# Side-chain changes in a minibinder for 6-carboxy-5,6,7,8-tetrahydropterin synthase

The target was 6-carboxy-5,6,7,8-tetrahydropterin synthase, an enzyme from Gammaproteobacteria. Its site for the binder, a helical protein of 90 residues, consisted mainly of loops and strands.

Target sequence: MTRLFVNRLTVIDFSYLDPHRGLLGESWLVDVELEGGLDAQGMVLDFAEVKRQVKQSLDQHFDHKLLVPNANPGLKLTQQGEMLELRFTLDNGRFIHHRSPTDAICLIDALRIDSEAVTQAIEATLTPLMPTNVKRLGIHLYPEPCDGAGYQYSHGLQQHAGNCQRIAHGHRSPIQILRNGQRDATLEQEWAARWRDIFICSRSYVQGENVEDGVRYLQIAYQAAQGPFELQLPASCCYLIDTDSTVENLAQHIAETLKAEHPSEHFLVRAYEGVGKGAIGEA

Starting binder sequence: MLKIFKSLSRSKQNIFILQFAVYSDEGMSDEEMKELVKELSKKDAKRLRKIVKKVVKFLKSGDYQRKDAKEKKDEYIKRANRLIEILEEK

Predicted complex (target, then binder):
Amino acid sequence: MTRLFVNRLTVIDFSYLDPHRGLLGESWLVDVELEGGLDAQGMVLDFAEVKRQVKQSLDQHFDHKLLVPNANPGLKLTQQGEMLELRFTLDNGRFIHHRSPTDAICLIDALRIDSEAVTQAIEATLTPLMPTNVKRLGIHLYPEPCDGAGYQYSHGLQQHAGNCQRIAHGHRSPIQILRNGQRDATLEQEWAARWRDIFICSRSYVQGENVEDGVRYLQIAYQAAQGPFELQLPASCCYLIDTDSTVENLAQHIAETLKAEHPSEHFLVRAYEGVGKGAIGEA
Amino acid sequence: MLKIFKSLSRSKQNIFILQFAVYSDEGMSDEEMKELVKELSKKDAKRLRKIVKKVVKFLKSGDYQRKDAKEKKDEYIKRANRLIEILEEK
């Protein structure tokens, strides 16, 4: 048996529903391992073609979607033509309502979204696509190692032409803050705490609010190229800004907020959009 | 019911069975459960059985603490165990 591997094949960026934490953003690196026998000419595996097929399938079925735990008793799901509507009640009794085109949601056969559940879903999706001499496919999902602070956020970009328009997708993002030219780990951790498990959106997307069982909810919605998107969640899980939530605008927003809090100082902020990319803001 | 079920994708079939057989207000009769389970492949039935066993374990663990579901917890476990028996008969 011969085993082949591709480390860091791609990144999947997504949001998911957790019964304890609510709506979370995530970015996982994807490593792939293939196990099979050699044919008469040696195992002929076109790494470029296999990498392309795996990446394309991940992009189509998992990336930039809301991952939903199908087996969780808190889930109520309703198909309405090409729209899929859900209400997910958390362990604490609060809820998240989401309505979107069906393709913006990824249903995972699990009680909770974790790397094991998503790995099994990916392997089930990919195995039929592999050449017949491949006997086993292994997927390893993990966050990028980070020696500093980071946050997990969800958002949607109404005017985006691609899948970033989906109202509930997201990232696990490192943050670096230079205060007067020097890294400030305390500020990095404090900002990461502000954006822990947060939904970030433009104030312009807010359609209303309501109180249910003593909890204030924001109603967020927009029409985008892929269709209508609706999200309702506790206001305490939301961070409203006066711009679209592009990573450029987020980086600048952090810098300007810190400047307002510390008017005599200079801030340079590196805000990531998941793995290995981001923007710089300064104030 | 059966016509709608047959039109669903694999993932939607699993949630359909869980929602109606285990989590709904009325539940599902043994005959209704057997009818839907009959439509599953052996592989899909085995997958669903594993999921439903995890549901039973979760409901028994005390990790499930919603007030409204707490009142129905024992009923959900009873229905899930019956569904497991039906899946095992396939």

The binder's second and fourth helices faced target residues Asn70 to Gln79 and Leu107 to Leu111, and a binder loop reached the target's Thr89 and Asp91. All structures and binding effects described here were computed, not measured. Each mutant was made from the best design so far and compared with it, and changes were carried forward only where stated.

Mutant 1. Binder Leu18, which rested against target Ala71 from the second helix, was changed to Arg. Predicted affinity fell sharply. No reliable bound arrangement emerged, perhaps because a long, charged side chain was ill suited to covering a small nonpolar one.

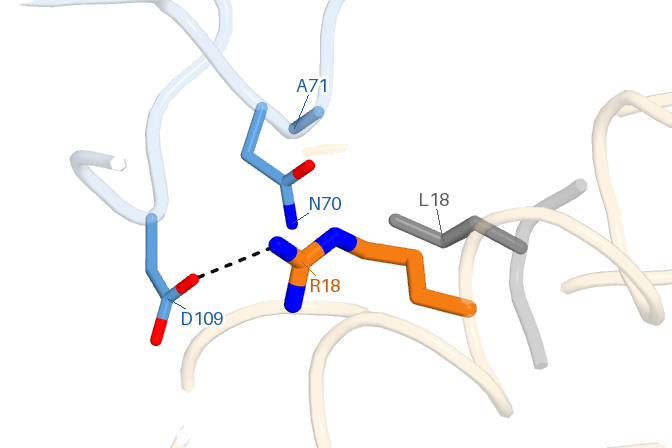
Binder Leu18 to Arg, with the old side chain in gray, the new one in orange, and target Asn70, Ala71 and Asp109 in blue. Each close-up shows one of several predicted models, with close polar atoms joined by dashes; the text goes by what most predictions agree on, which may be fewer bonds.

Mutant 2. Binder Tyr23 was changed to Glu. This second-helix tyrosine had hydrogen-bonded to the backbone of target Ala71 and lain against Asn72 and Pro73. The change was expected to reduce affinity greatly, and the binder could not be placed with confidence. Aromatic rings pack well on proline, and glutamate probably could replace neither the ring nor its hydroxyl.

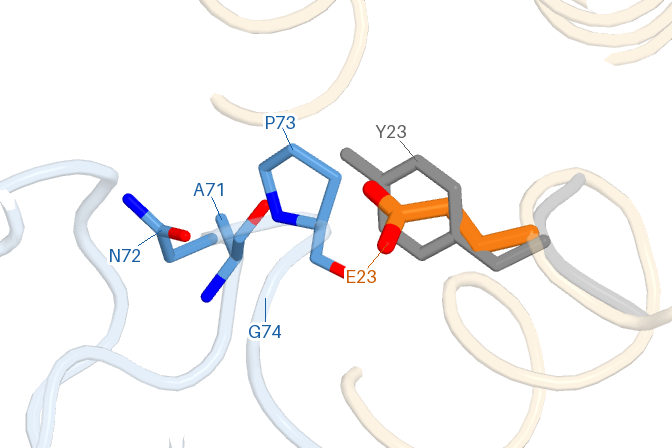
Binder Tyr23 to Glu, overlaid on the earlier design's pose, with target Ala71, Asn72, Pro73 and Gly74.

Mutant 3. Binder Asn14, a second-helix residue hydrogen-bonded to target Asp109, was changed to Lys. Predicted affinity fell, although the lysine formed a salt bridge with Asp109. The ion pair may not have repaid the cost of shedding water and immobilizing a flexible side chain.

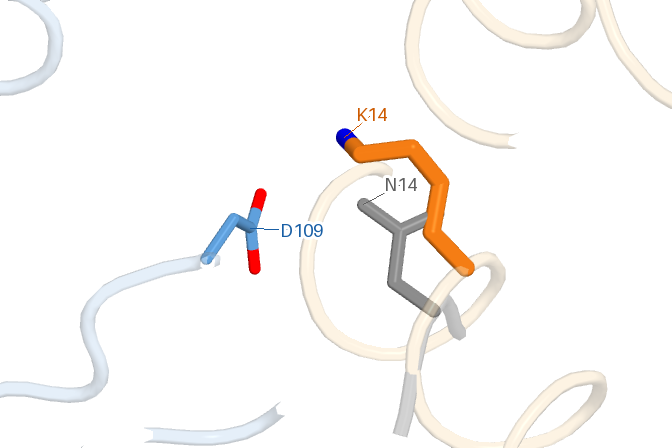
Binder Asn14 to Lys, beside target Asp109.

Mutant 4. Binder Tyr23, the partner of target Ala71, Asn72 and Pro73, was changed to Trp. A large fall in predicted affinity followed, and the complex became uncertain. Aromatic character alone was apparently insufficient, since tryptophan is bulkier and holds its hydrogen-bond donor in a different place.

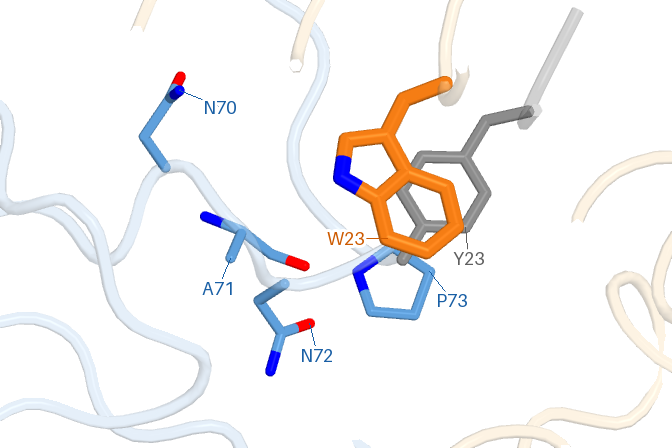
Binder Tyr23 to Trp, with target Asn70, Ala71, Asn72 and Pro73.

Mutant 5. In the binder's fourth helix, Ile51, which lay against target Asp109, was changed to Tyr. This was expected to reduce affinity severely. No dependable contacts could be assigned, but the long, rigid ring may have needed more room than the interface offered.

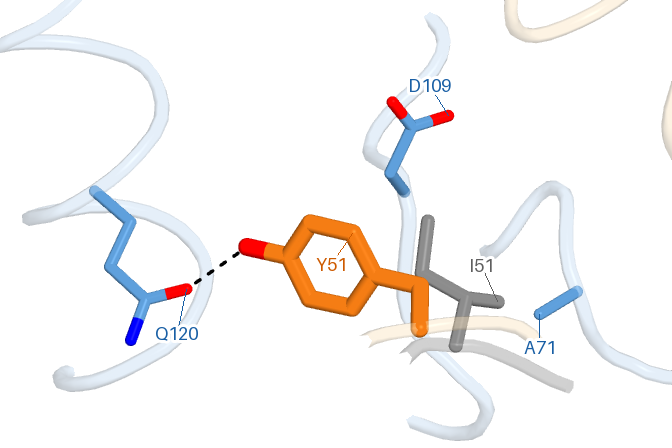
Binder Ile51 to Tyr, with target Ala71, Asp109 and Gln120.

Mutant 6. Binder Ile15, which touched target Asn70, Leu75 and Leu77 from the second helix, was changed to Val. Predicted affinity rose, and the change was carried forward. Valine, one carbon smaller, still met Asn70 and Leu77 but no longer reached Leu75. These contacts did not explain the gain.

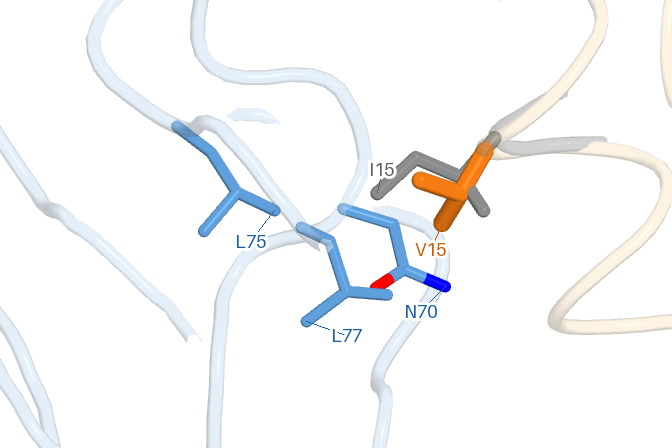
Binder Ile15 to Val, with target Asn70, Leu75 and Leu77.

Mutant 7. Binder Leu18, in contact with target Ala71, was changed to Val. Predicted affinity fell steeply. Valine only grazed target Asn70 and Ala71, suggesting that a nonpolar side chain here also needed enough length to reach the loop.

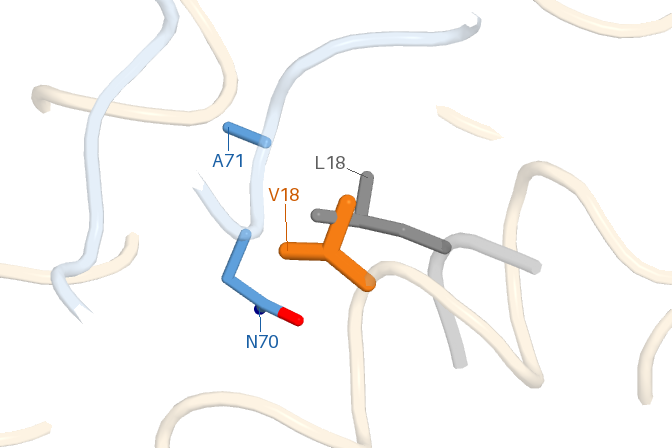
Binder Leu18 to Val, with target Asn70 and Ala71.

Mutant 8. Binder Lys12, in the second helix and hydrogen-bonded to target Gln79, was changed to Tyr. The change was expected to enhance affinity and was kept. The ring lay against Gln79, which also bonded to the backbone of binder Ser9, while binder Ile51 gained contact with target Ala71 and Ala110. Binder Asn14 lost its bond to target Asp109, and binder Val15 parted from target Leu77. The new packing probably outweighed those losses.

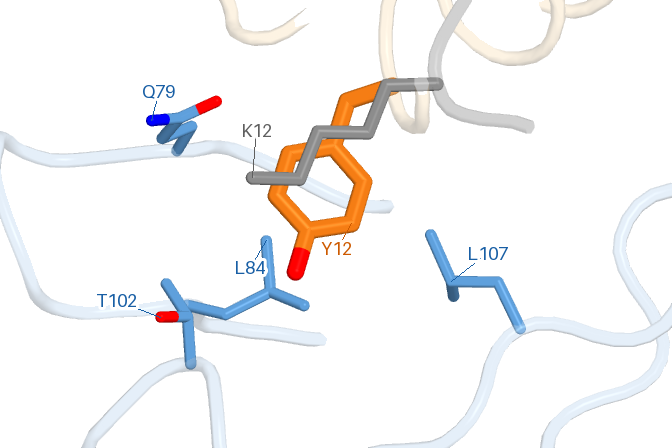
Binder Lys12 to Tyr, with target Gln79, Leu84, Thr102 and Leu107.

Mutant 9. Binder Ala80, in the fifth helix and without lasting target contact, was changed to Leu. Predicted affinity fell. Leucine did not engage the target either, but binder Ser9 and Ile51 lost their recent gains, while binder Asn14 rejoined target Asp109 and binder Val55 met target Leu111. The added bulk may have acted indirectly by shifting the helices.

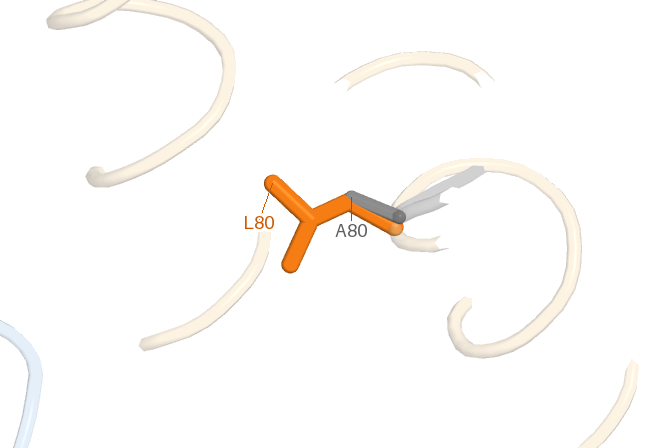
Binder Ala80 to Leu, with no target residue near enough to be drawn.

Mutant 10. Three binder changes came together: Tyr12 to Met, Val15 to His and, in the fourth helix, Val55 to Ile. Tyr12 had rested on target Gln79 and Val15 on target Asn70, while Val55 had only brushed target Ala71 and Leu111. Predicted affinity rose, making this the best design so far. Met12 settled among target Leu77, Leu84 and Leu107. His15 lay along target Leu75, Lys76 and Leu77 and hydrogen-bonded to the Leu77 backbone, and Ile55 packed against target Ala71 and Leu111. Binder Ser11 regained target Asn70 and Leu107, and binder Asn14 regained target Asp109. Binder Ser9 lost its bond to target Gln79, Arg47 its salt bridge to target Asp109, and Ile51 its contact with target Ala71. Fuller coverage of the target's leucines plausibly helped, but this mutant alone could not apportion the credit.

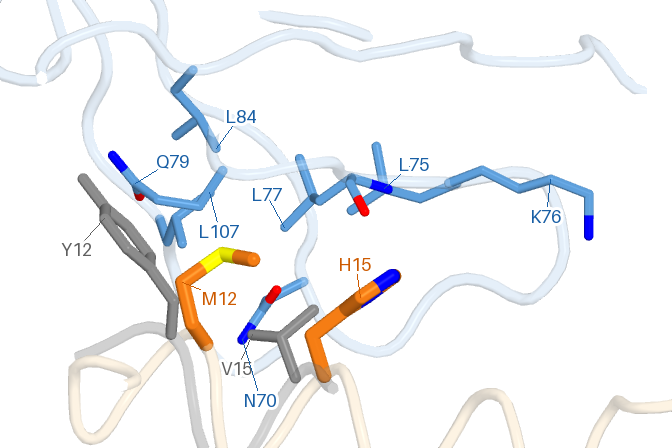
Binder Tyr12 to Met and Val15 to His, with target Asn70, Leu75, Lys76, Leu77, Gln79, Leu84 and Leu107.

Mutant 11. Binder His15, which lined target Leu75 to Leu77 and bonded to that strand's backbone, was changed back to Val. The reversal was expected to reduce affinity. Valine touched target Asn70 and Leu77, and binder Gln19 took up hydrogen bonding to the strand. Binder Ser11 lost its bond to target Asn70, and binder Ile55 left target Leu111. Histidine thus appeared to contribute in its own right, probably by combining packing with a hydrogen bond that an aliphatic side chain cannot make.

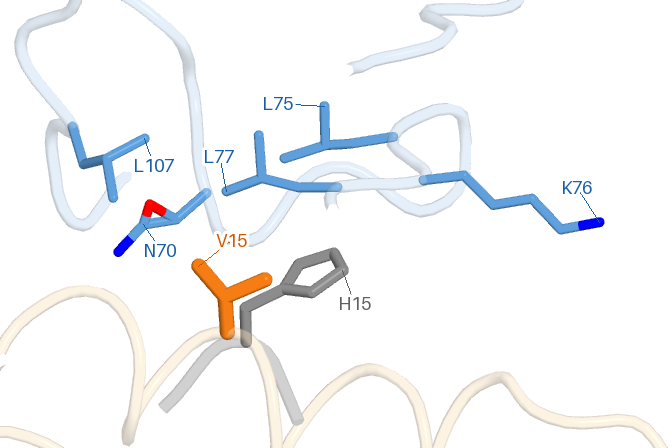
Binder His15 to Val, with target Asn70, Leu75, Lys76, Leu77 and Leu107.

Mutant 12. Binder His15 was changed to Val, Gln19 to Phe and Ile51 to Glu. His15 had engaged target Leu75 to Leu77, Gln19, a helical turn away, had skimmed target Leu75 and Lys76, and Ile51 had touched target Asp109. Predicted affinity fell heavily, leaving no trustworthy model of the complex. Repulsion between Glu51 and Asp109 may have compounded the loss of histidine, though the effects could not be separated.

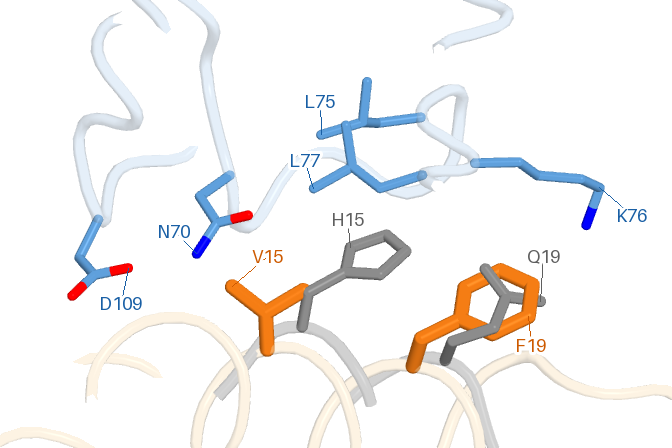
Binder His15 to Val and Gln19 to Phe, overlaid on the earlier design's pose, with target Asn70, Leu75, Lys76, Leu77 and Asp109.

Mutant 13. Binder Ile55, packed against target Ala71 and Leu111, was changed back to Val. Predicted affinity was essentially unchanged, and isoleucine was retained. Valine made only glancing contact with the same residues, so the closer packing seemed to add little.

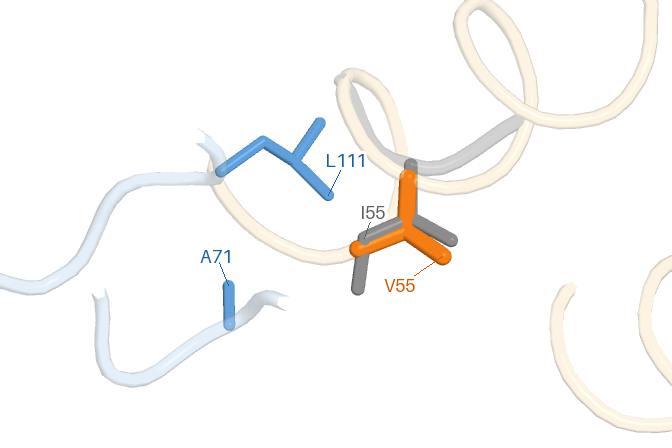
Binder Ile55 to Val, with target Ala71 and Leu111.

Mutant 14. Binder Asn14 was changed to His, Leu18 to Phe and Ile55 to Phe. Asn14 had bonded to target Asp109, Leu18 had covered target Ala71, and Ile55 had met target Ala71 and Leu111. Together the changes were expected to reduce affinity greatly. His14 and Phe18 kept their predecessors' partners, Phe55 lay against target Pro73 and Leu111, and binder His15 gained a bond to the backbone of target Asn70. The contacts left the fall unexplained, although three added rings may have crowded the interface.

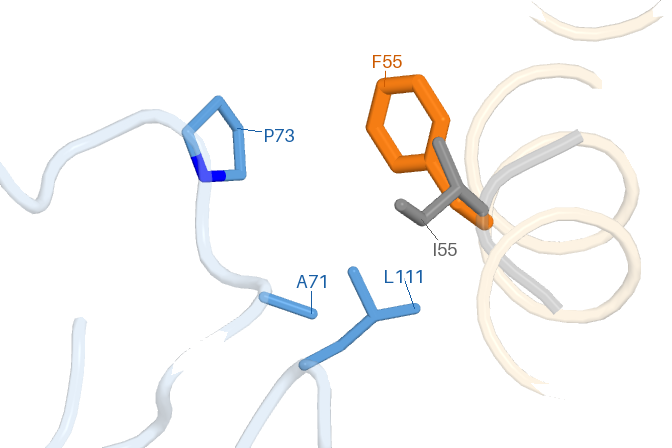
Binder Ile55 to Phe, with target Ala71, Pro73 and Leu111.

Mutant 15. Binder Met12 was changed to Tyr, His15 to Ile and Ile51 to Val. Met12 had contacted target Leu77, Leu84 and Leu107, His15 target Leu75 to Leu77, and Ile51 target Asp109. Predicted affinity fell. Tyr12 met target Gln79, Leu84 and Leu107, Ile15 met target Asn70 and Leu107, and Val51 stayed on Asp109. Binder Leu8, Gln19 and Arg47 gained contacts, whereas Ser11 and Asn14 lost theirs. Removing histidine probably contributed, as in mutant 11, but the other changes may have shared in the effect.

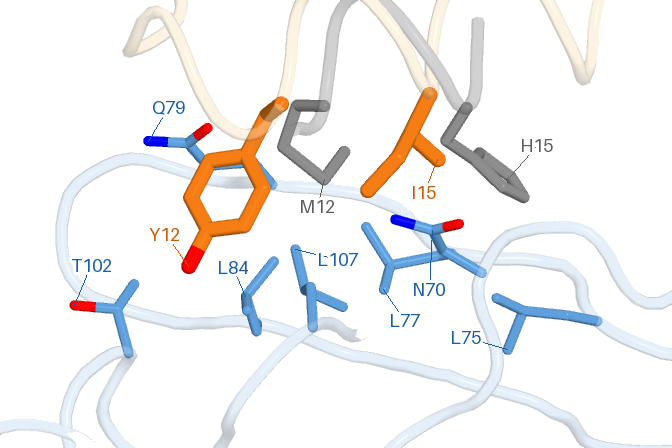
Binder Met12 to Tyr and His15 to Ile, with target Asn70, Leu75, Leu77, Gln79, Leu84, Thr102 and Leu107.

The best design overall was mutant 10, which differed from the start by Lys12 to Met, Ile15 to His and Val55 to Ile. Its predicted affinity was far above that of the starting design, and its interface was modelled with confidence.

Final binder sequence: MLKIFKSLSRSMQNHFILQFAVYSDEGMSDEEMKELVKELSKKDAKRLRKIVKKIVKFLKSGDYQRKDAKEKKDEYIKRANRLIEILEEK

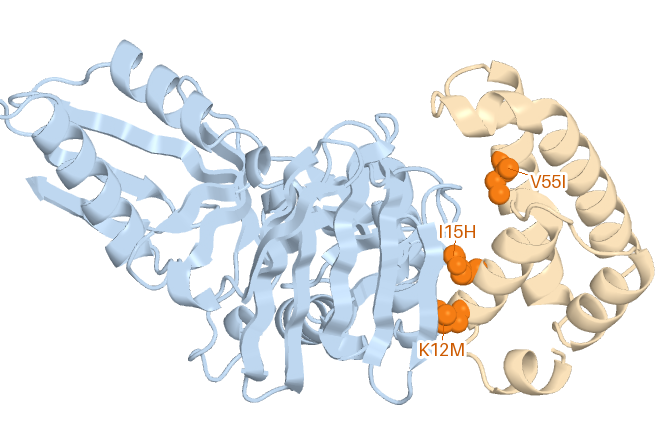
The final complex, with the target in pale blue, the binder in pale orange and the side chains that differ from the start as orange spheres.

Against this target, the predictions favored a binder whose second helix carried closely fitted side chains. Along the target's strands, they favored histidine at binder position 15, for packing and a hydrogen bond to the backbone, together with a flexible, nonpolar methionine at 12, though methionine was never tested alone. Along the target loop from Ala71 to Pro73, they favored the reach of leucine at binder position 18 and the ring and hydroxyl of tyrosine at 23. Beside target Asp109, they preferred neutral asparagine at binder position 14 and isoleucine at 51, while isoleucine and valine served about equally at 55. Binder Ser11, Phe58, Tyr64 and Arg66 completed the interface but were not varied. The predictions argued against charge or shortening at 18, glutamate or tryptophan at 23, lysine at 14, tyrosine at 51, added bulk at 80, and rings introduced together at 14, 18 and 55.